Antibody Fv changes against the 232R OTU domain

The target is the OTU domain of putative ubiquitin thioesterase 232R from Invertebrate iridescent virus 6.

Target (residues unprefixed): FRMINVPLDGNCMFSVIGRAFNTSSSVIRQHTVDYLRRCKGSFDHIPANIDDPTINWNDYIDRLEEDACWGDNTALFAASLALNFQAHILQVAGGDEGSWIRFGVNETNMGRIVNMGYLDNFHYIALEPF

Starting Fv (heavy chain H:, light chain L:, each numbered sequentially): VH: QVQLQESGPGLVKPSETLSLTCTVSGFSVSNSEVHWVRQAPGKGLEWLGVIYQGQIEAYNTPFTSRLTISVDTSKNQFSLKLSSVTAADTAVYYCARRERYGLDHWGQGTLVTVSS VL: EIVLTQSPDFQSVTPKEKVTITCRASQSVRSLLHWYQQKPDQSPKLLIKHAKTLESGIPSRFSGSGSGTDFTLTINSLEAEDAATYYCQQDRGYISTFGQGTKLEIK

Predicted structure:
Amino acid sequence: FRMINVPLDGNCMFSVIGRAFNTSSSVIRQHTVDYLRRCKGSFDHIPANIDDPTINWNDYIDRLEEDACWGDNTALFAASLALNFQAHILQVAGGDEGSWIRFGVNETNMGRIVNMGYLDNFHYIALEPF
Amino acid sequence: QVQLQESGPGLVKPSETLSLTCTVSGFSVSNSEVHWVRQAPGKGLEWLGVIYQGQIEAYNTPFTSRLTISVDTSKNQFSLKLSSVTAADTAVYYCARRERYGLDHWGQGTLVTVSS
Amino acid sequence: EIVLTQSPDFQSVTPKEKVTITCRASQSVRSLLHWYQQKPDQSPKLLIKHAKTLESGIPSRFSGSGSGTDFTLTINSLEAEDAATYYCQQDRGYISTFGQGTKLEIK
């Protein structure tokens, strides 16, 4: 794969997805937030990487709707269901080697594959074949 | 009240597949985060993987080709399958839940021995 | 992968003394660092979550501090039942890791 950087502006996860769908990060973010709001009560598990113990589910969604709010694994999961894609993530932290993580490998997700890099546990980039 | 309990065969032959289940109660399997951790005799804790919201799996790098974590919502069970086992896979296997921060509930663990 | 390195690997300690165990991360984990106690033949038990927050039911002699890459577990006035192995864990990324462990024994 070749790496294609996107702006480091808090929208990077949504920008990488937007690149795959030929649309803006803001459109992807809104689809994601709309899906999460429909899931209240049946899917409201706050992600581990939210480093603020005071936040509840409604606060989480409201913050995620704001421009430049960083995406996380819950947002990525919701986006994958809302837009019907599978995410294949190469996580690279502290070295040359990385680990592949697959979202949406379940039996019902027949959408396209979005290949992503996740660098140093904070920045998403696009991965495209040469 | 939250409970997790591992079960499976105590003995597995080399090259076969190790299969474990984690039966849970007191939380929703489809709105949860369950981790698998193992500990070889006399050794430290080794994180194996996680299933998030019953659908999204992440695996520790050495296990990506051999390990599958899944859920059966009708039985309130999580499953672990590790293929092509060797003696190095002999360990106590734990399932554990994360509510918000840290693995707050653990099963009792089950010893699996890989031996001919 | 984020590597967690604990110090020391082993410590023999006298009751009532203060014990300090450190955990250093190979890159920042912010405050997403948790501490566990494991006694012989038992499952690990969560002690400290989110770097500094004491888990319910854990004695107040345990405390955690740090953020970023350097973290400390402190036991003020060690008791005999604190003889155990202690582990740190990070879960900032998709792949979680544990430190190698620190074994405490009573002199």
């Amino acid at each position: 794969f070749r790496m294609i950087n996107v702006p480091l502006d808090g929208n990077c996860m949504f920008s990488v997805i937007g690149r795959a769908f030929n649309t803006s990060s803001s459109v992807i973010r809104q689809h994601t937030v709309d899906y999460l709001r429909r899931c209240k009560g049946s899917f409201d598990h706050i992600p581990a990487n939210i480093d603020d113990p005071t936040i509840n589910w409604n606060d989480y969604i409201d913050r995620l709707e704001e421009d430049a709010c960083w995406g996380d694994n819950t947002a990525l999961f919701a986006a994958s269901l809302a837009l019907n894609f599978q995410a294949h993530i190469l996580q690279v932290a502290g070295g040359d080697e990385g680990s592949w993580i697959r979202f949406g490998v379940n039996e019902t997700n027949m959408g396209r594959i979005v290949n992503m890099g996740y660098l140093d546990n904070f920045h998403y980039i696009a991965l495209e074949p040469f | 009240q939250v409970q997790l309990q591992e079960s499976g065969p105590g003995l597995v032959k080399p090259s076969e597949t190790l299969s474990l289940t984690c039966t849970v109660s007191g939380f929703s399997v489809s709105n949860s985060e369950v981790h698998w951790v193992r500990q070889a005799p006399g050794k430290g804790l080794e994180w194996l993987g996680v299933i998030y919201q019953g659908q999204i799996e992440a695996y520790n790098t050495p296990f990506t080709s051999r390990l599958t974590i899944s859920v059966d919502t009708s039985k309130n069970q999580f499953s672990l399958k590790l293929s092509s086992v060797t003696a190095a896979d002999t360990a106590v296997y734990y399932c554990a839940r994360r509510e918000r921060y840290g693995l707050d509930h653990w099963g009792q663990g089950t010893l699996v021995t890989v031996s001919s | 992968e984020i590597v967690l390195t604990q110090s020391p690997d082993f410590q023999s300690v006298t009751p009532k003394e203060k014990v300090t165990i450190t955990c250093r991360a190979s890159q920042s984990v912010r405050s997403l660092l948790h501490w566990y106690q494991q006694k012989p033949d038992q499952s690990p038990k969560l002690l400290i979550k989110h770097a500094k927050t004491l888990e319910s039911g854990i004695p107040s002699r345990f405390s955690g501090s740090g953020s970023g890459t350097d973290f400390t577990l402190t036991i003020n006035s060690l008791e005999a039942e604190d003889a155990a192995t202690y582990y740190c864990q990070q879960d900032r990324g998709y792949i979680s890791t544990f430190g190698q462990g620190t074994k405490l024994e009573i002199k």

All structures and outcomes here are computed predictions, not measurements.

Candidate 1. The changes are H:N31→K, H:E33→S, H:Y52→R and H:R98→K. Initially, H:N31 and H:R98 hydrogen-bond to the D44–I46 loop segment, H:E33 contacts H45, and H:Y52 contacts N73. Versus the parent, here the starting design, this variant is predicted to be a much weaker binder. No reliable complex emerges. Disrupted loop bonds may contribute, but the four changes cannot be separated.

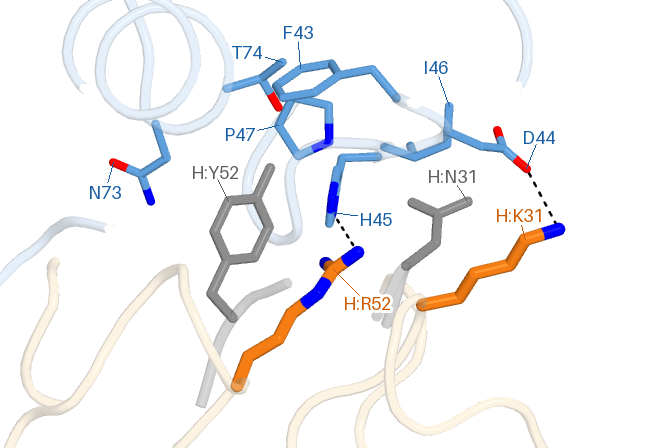
H:N31→K and H:Y52→R near D44, H45 and N73, with old side chains gray, new ones orange and target residues blue. Only one of the repeated predictions is pictured each time, with dashes for its possible hydrogen bonds; a bond that most other predictions lack is treated as absent in the text.

Candidate 2. H:Q55→V, H:E57→T, L:R30→K and L:Y94→F are combined. H:Q55 contacts F77 and N106, H:E57 grazes I101, R102 and V105, and L:R30 meets D51. L:Y94 sits among I89, I101, F103 and Y118 and hydrogen-bonds to Y124. For predicted binding, the set is beneficial, and it becomes the parent. H:V55 and H:T57 form backbone-to-backbone hydrogen bonds with N106 and G104, respectively, while L:F94 keeps the hydrophobic pocket and adds L76. Backbone pairing and nonpolar packing plausibly both help.

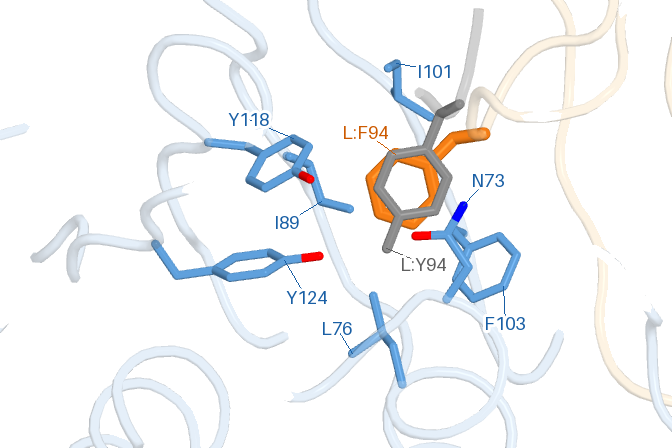
L:Y94→F among L76, I89, I101, F103, Y118 and Y124.

Candidate 3. H:I56→A shortens a side chain touching F77, L81, G104 and V105, and H:E99→Y replaces a residue whose backbone bonds to H45. Predicted binding stays about level, and the parent is kept. H:A56 retains F77 and G104, and H:Y99 rests against D44. Gains and losses elsewhere may cancel.

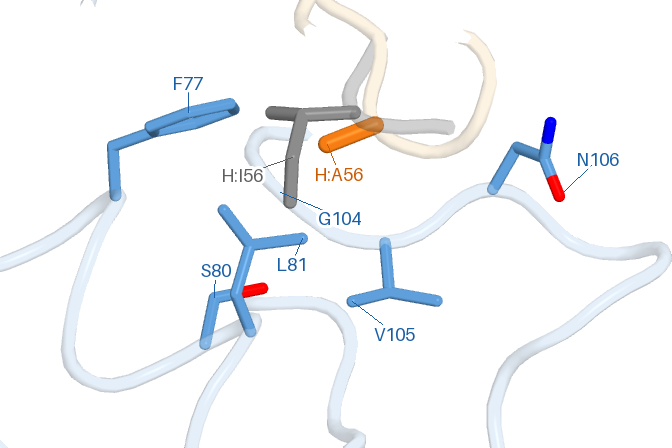
H:I56→A beside F77, L81 and G104.

Candidate 4. H:Q53→Y, H:T57→S, L:K30→S and L:L32→N alter both chains. H:Q53 touches F43 and F77, H:T57 engages G104 and N106, and the light-chain pair covers N49 and D51. The predicted consequence is greatly weakened binding. The Fv has no dependable placement, so contacts cannot identify the cause.

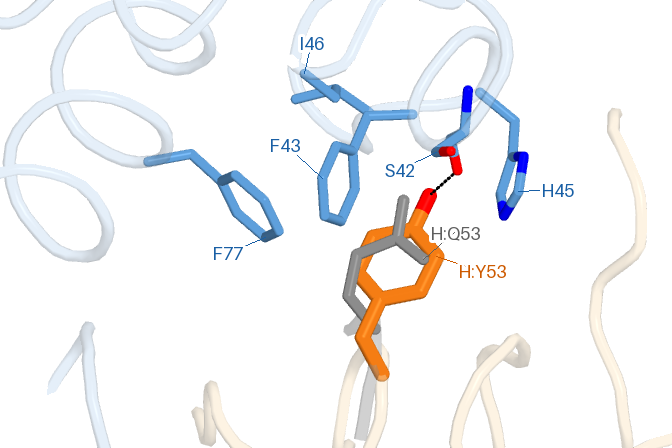
H:Q53→Y near F43, I46 and F77.

Candidate 5. H:I56→A and H:E99→Y return alongside H:Y52→T and H:A58→V. H:Y52 lies against P47 and F77, and H:A58 against F103. For this variant, computed affinity improves, making it the parent. H:T52 and H:V58 keep those partners, and H:Y99 bonds to the D44 backbone while touching H45. Comparison with candidate 3 points to one or both added changes, perhaps through a closer fit against F77 and F103.

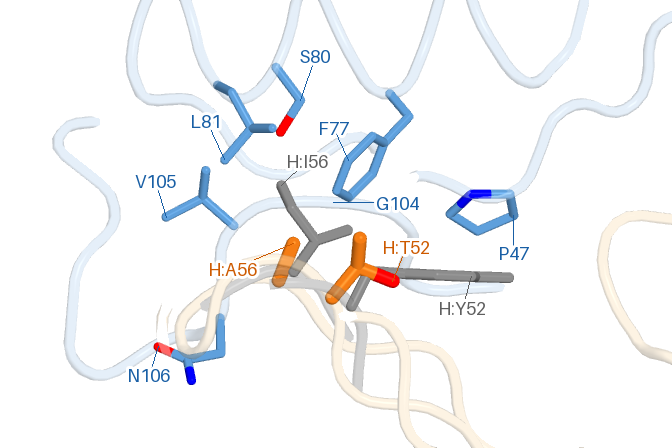
H:I56→A and H:Y52→T near P47, F77 and G104.

Candidate 6. H:T57→H alters the residue paired with G104, and L:F94→M replaces the ring in the hydrophobic pocket. Versus the parent, this variant is predicted to be the weaker binder. H:H57 preserves the pairing, but H:V55 loses one bond to N106, and L:M94 lacks the ring's contacts with N73 and Q91. Flexible methionine may fill the pocket less well.

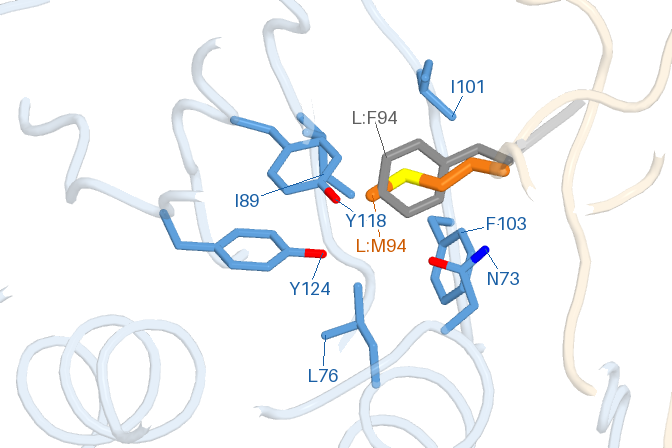
L:F94→M among N73, I89, F103 and Y118.

Candidate 7. H:V58→I enlarges a residue on F103, and L:G93→Y replaces a glycine that only brushes N73. For modelled binding, the pair is very harmful. The Fv shifts: H:I58 meets I101, L:Y93 meets N121, and H:V55 loses its bonds to N106. The added bulk probably displaces CDR-H2.

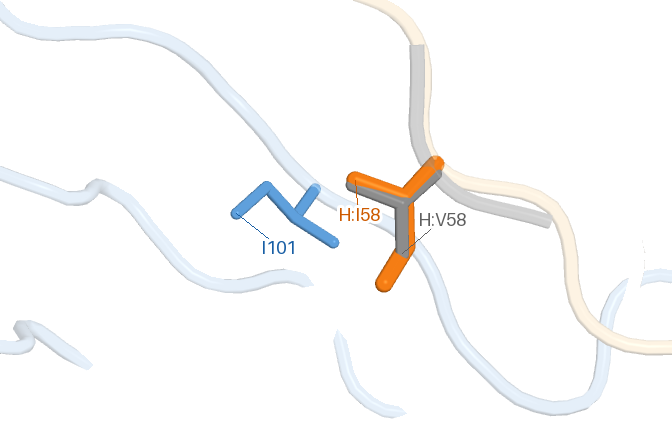
H:V58→I beside I101, with the parent overlaid on the candidate's pose.

Candidate 8. The changes are H:N31→K, H:T52→I, H:Q53→N and H:V58→L. H:N31 bonds to the S42 backbone, H:T52 touches P47 and F77, H:Q53 touches I46 and L81, and H:V58 meets F103. Predicted binding probably goes down. H:K31 loses the hydrogen bond, H:I52 loses P47, and H:N53 scarcely reaches the target, suggesting a looser hold on S42–P47.

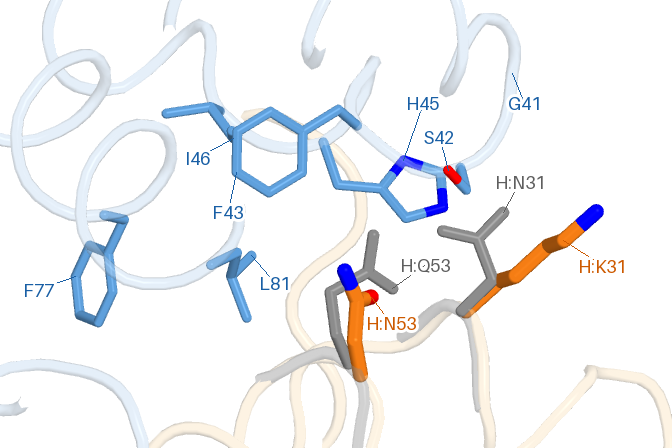
H:Q53→N and H:N31→K near S42, I46 and L81.

Candidate 9. H:T57→W replaces the partner of G104, and L:Q27→Y a residue bonded to N121. The computed consequence is sharply weakened binding. L:Y27 engages D120 and N121, while H:W57 lies along V105–E107 without the G104 bond. The large indole may be incompatible with close backbone pairing.

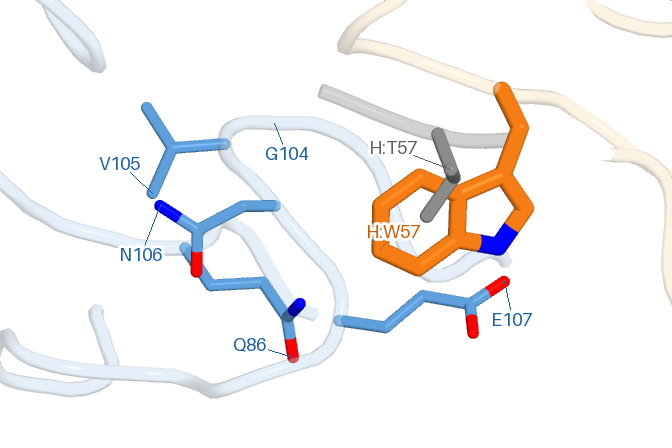
H:T57→W beside G104, V105, N106 and E107.

Candidate 10. H:N31→K and H:Q53→N recur with H:V55→E and H:A56→V. H:V55 bonds to N106 and touches N109, and H:A56 contacts F77 and G104. For this variant, predicted affinity declines. The N106 bonds persist, H:E55 and H:V56 reach L81, and H:N53 bonds to S42 and H45. However, light-chain contacts with N49 and Q91 disappear, possibly outweighing these gains.

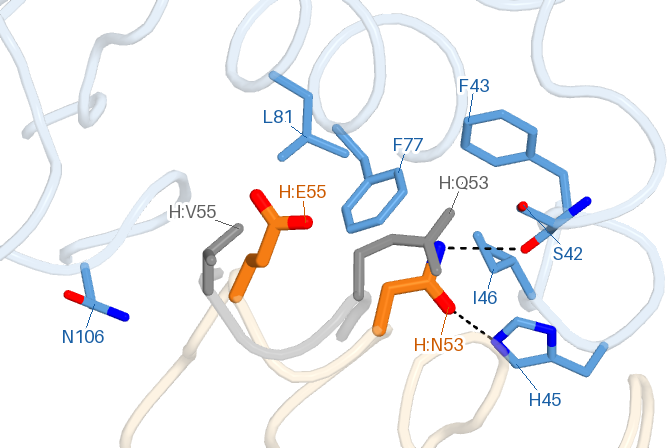
H:Q53→N and H:V55→E near S42, H45, L81 and N106.

Candidate 11. H:N31→K, H:Q53→N, H:V55→Q and H:A56→V replace the same four residues, whose partners include S42, I46, N106 and F77. Versus the parent, this variant is expected to be the weaker binder. H:Q55 makes the same contacts as glutamate, so negative charge alone is unlikely to explain candidate 10. H:K31 and H:N53, shared with candidates 8 and 10, are plausible but unisolated causes.

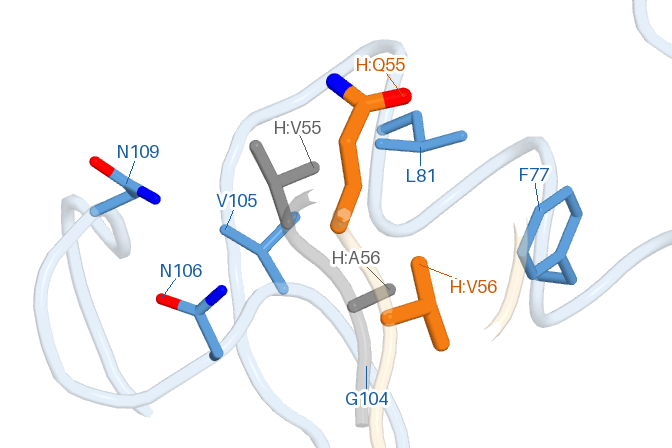
H:V55→Q and H:A56→V near F77, L81 and N106.

Candidate 12. H:S32→T accompanies H:V55→L, H:A56→Y and H:T57→N. H:S32 skims H45, and the other three run along G104–N106. For predicted binding, the set is very harmful. H:L55 now pairs with G104 and V105, H:Y56 reaches F103, and H:N57 loses the G104 bond. The larger side chains appear to push the pairing out of register.

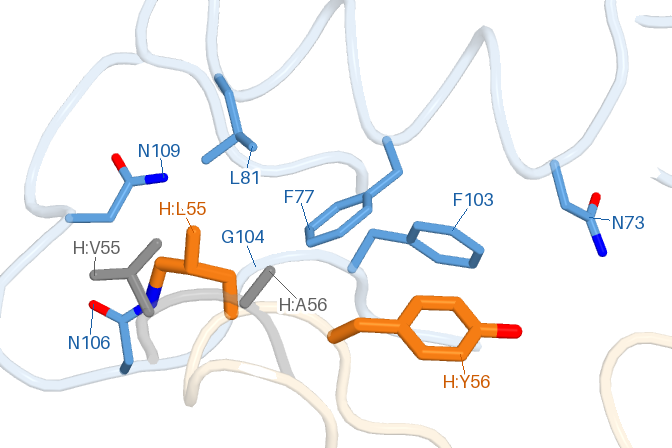
H:V55→L and H:A56→Y near F77, F103 and G104.

Candidate 13. H:E33→S shortens a residue on P47, and H:Q53→L replaces an amide touching I46 and L81. Predicted binding goes up slightly, and this becomes the parent. H:S33 keeps P47, H:L53 settles against H45 and F77, and L:F94 regains L76. Leucine may suit those rings, and serine may avoid placing a charge against proline.

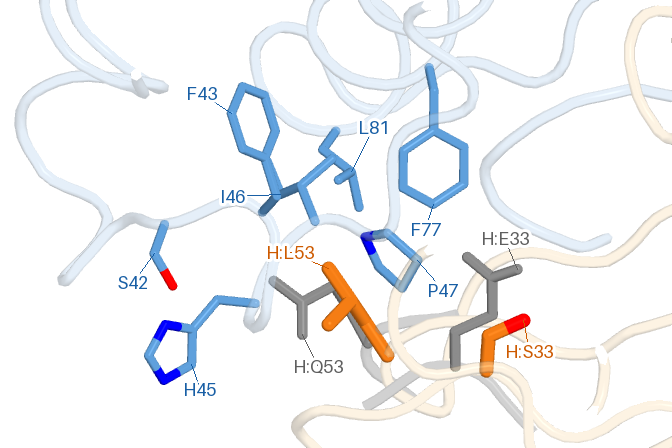
H:Q53→L and H:E33→S near H45, P47 and F77.

Candidate 14. H:V55→E, H:Y101→F, L:K30→R and L:L32→F are combined. H:V55 pairs with N106, H:Y101 bonds to the I50 backbone, L:K30 touches D51, and L:L32 touches N49. The modelled consequence is severely weakened binding, with no trustworthy pose. Removing the tyrosine hydroxyl or crowding N49 could contribute.

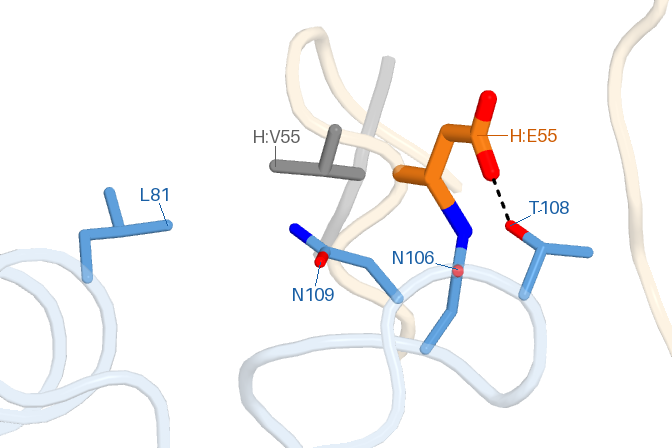
H:V55→E near L81, N106 and N109.

Candidate 15. H:T57→E and L:F94→Y restore the starting residues at the G104 pairing and the hydrophobic pocket. For this variant, predicted affinity declines steeply, and the binding mode is unresolved. Together with candidate 2, this suggests that a charge at H:57, a hydroxyl at L:94, or both are poorly accommodated.

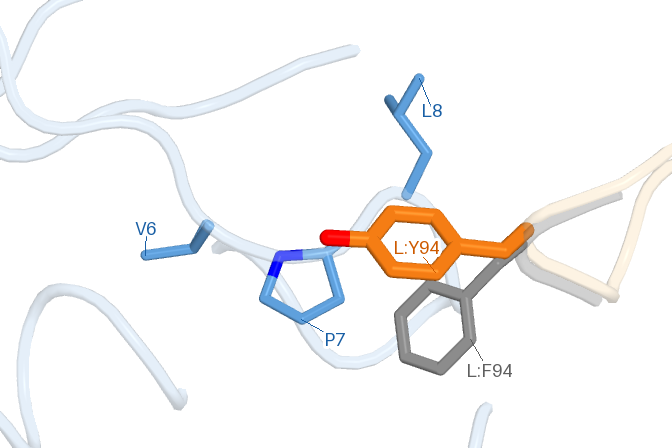
L:F94→Y with V6, P7 and L8, the parent overlaid on the candidate's pose.

Candidate 16. H:N31→H and H:V58→W replace residues touching H45 and F103, respectively. Versus the parent, this variant is predicted to be a far weaker binder. Tryptophan may be too large beside F103, although no reliable complex is available to show this.

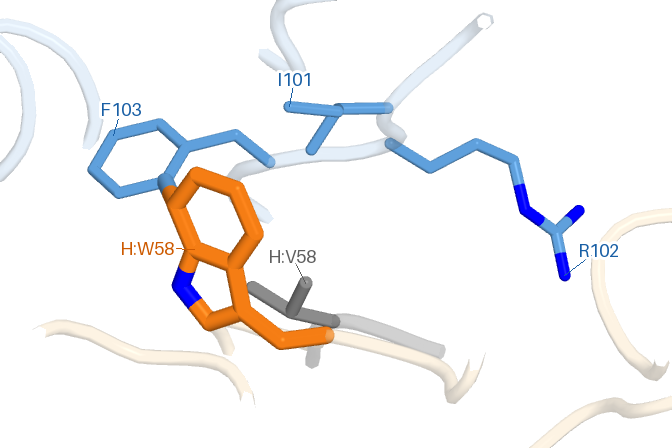
H:V58→W near I101, R102 and F103.

The best design is candidate 13, which accumulates the changes from candidates 2, 5 and 13 and is predicted to bind far better than the start.

Final Fv: VH: QVQLQESGPGLVKPSETLSLTCTVSGFSVSNSSVHWVRQAPGKGLEWLGVITLGVATVYNTPFTSRLTISVDTSKNQFSLKLSSVTAADTAVYYCARRYRYGLDHWGQGTLVTVSS VL: EIVLTQSPDFQSVTPKEKVTITCRASQSVKSLLHWYQQKPDQSPKLLIKHAKTLESGIPSRFSGSGSGTDFTLTINSLEAEDAATYYCQQDRGFISTFGQGTKLEIK

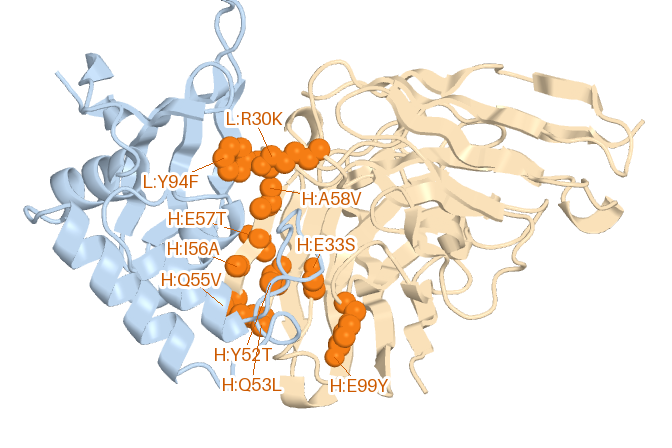
The final complex, with the target pale blue, the binder pale orange and side chains differing from the start as orange spheres.

The predictions favor a CDR-H2 whose backbone pairs with G104 and N106, carrying compact side chains: valine at H:55, alanine at H:56 and threonine at H:57. Threonine at H:52, leucine at H:53 and valine at H:58 cover F77 and F103, while phenylalanine at L:94 fills the pocket formed by L76, I89, I101, F103 and Y118. Along the D44–P53 loop, the favored design uses asparagine at H:31, serine at H:33, hydrogen-bonding tyrosines at H:99 and H:101, and L:K30 and L:L32.

The predictions disfavor combinations that add bulk at H:55–H:58 or L:93, place glutamate at H:57, replace L:F94 with methionine or tyrosine, or pair H:K31 with H:N53. Because every candidate carries several changes, these preferences at single positions remain inferences.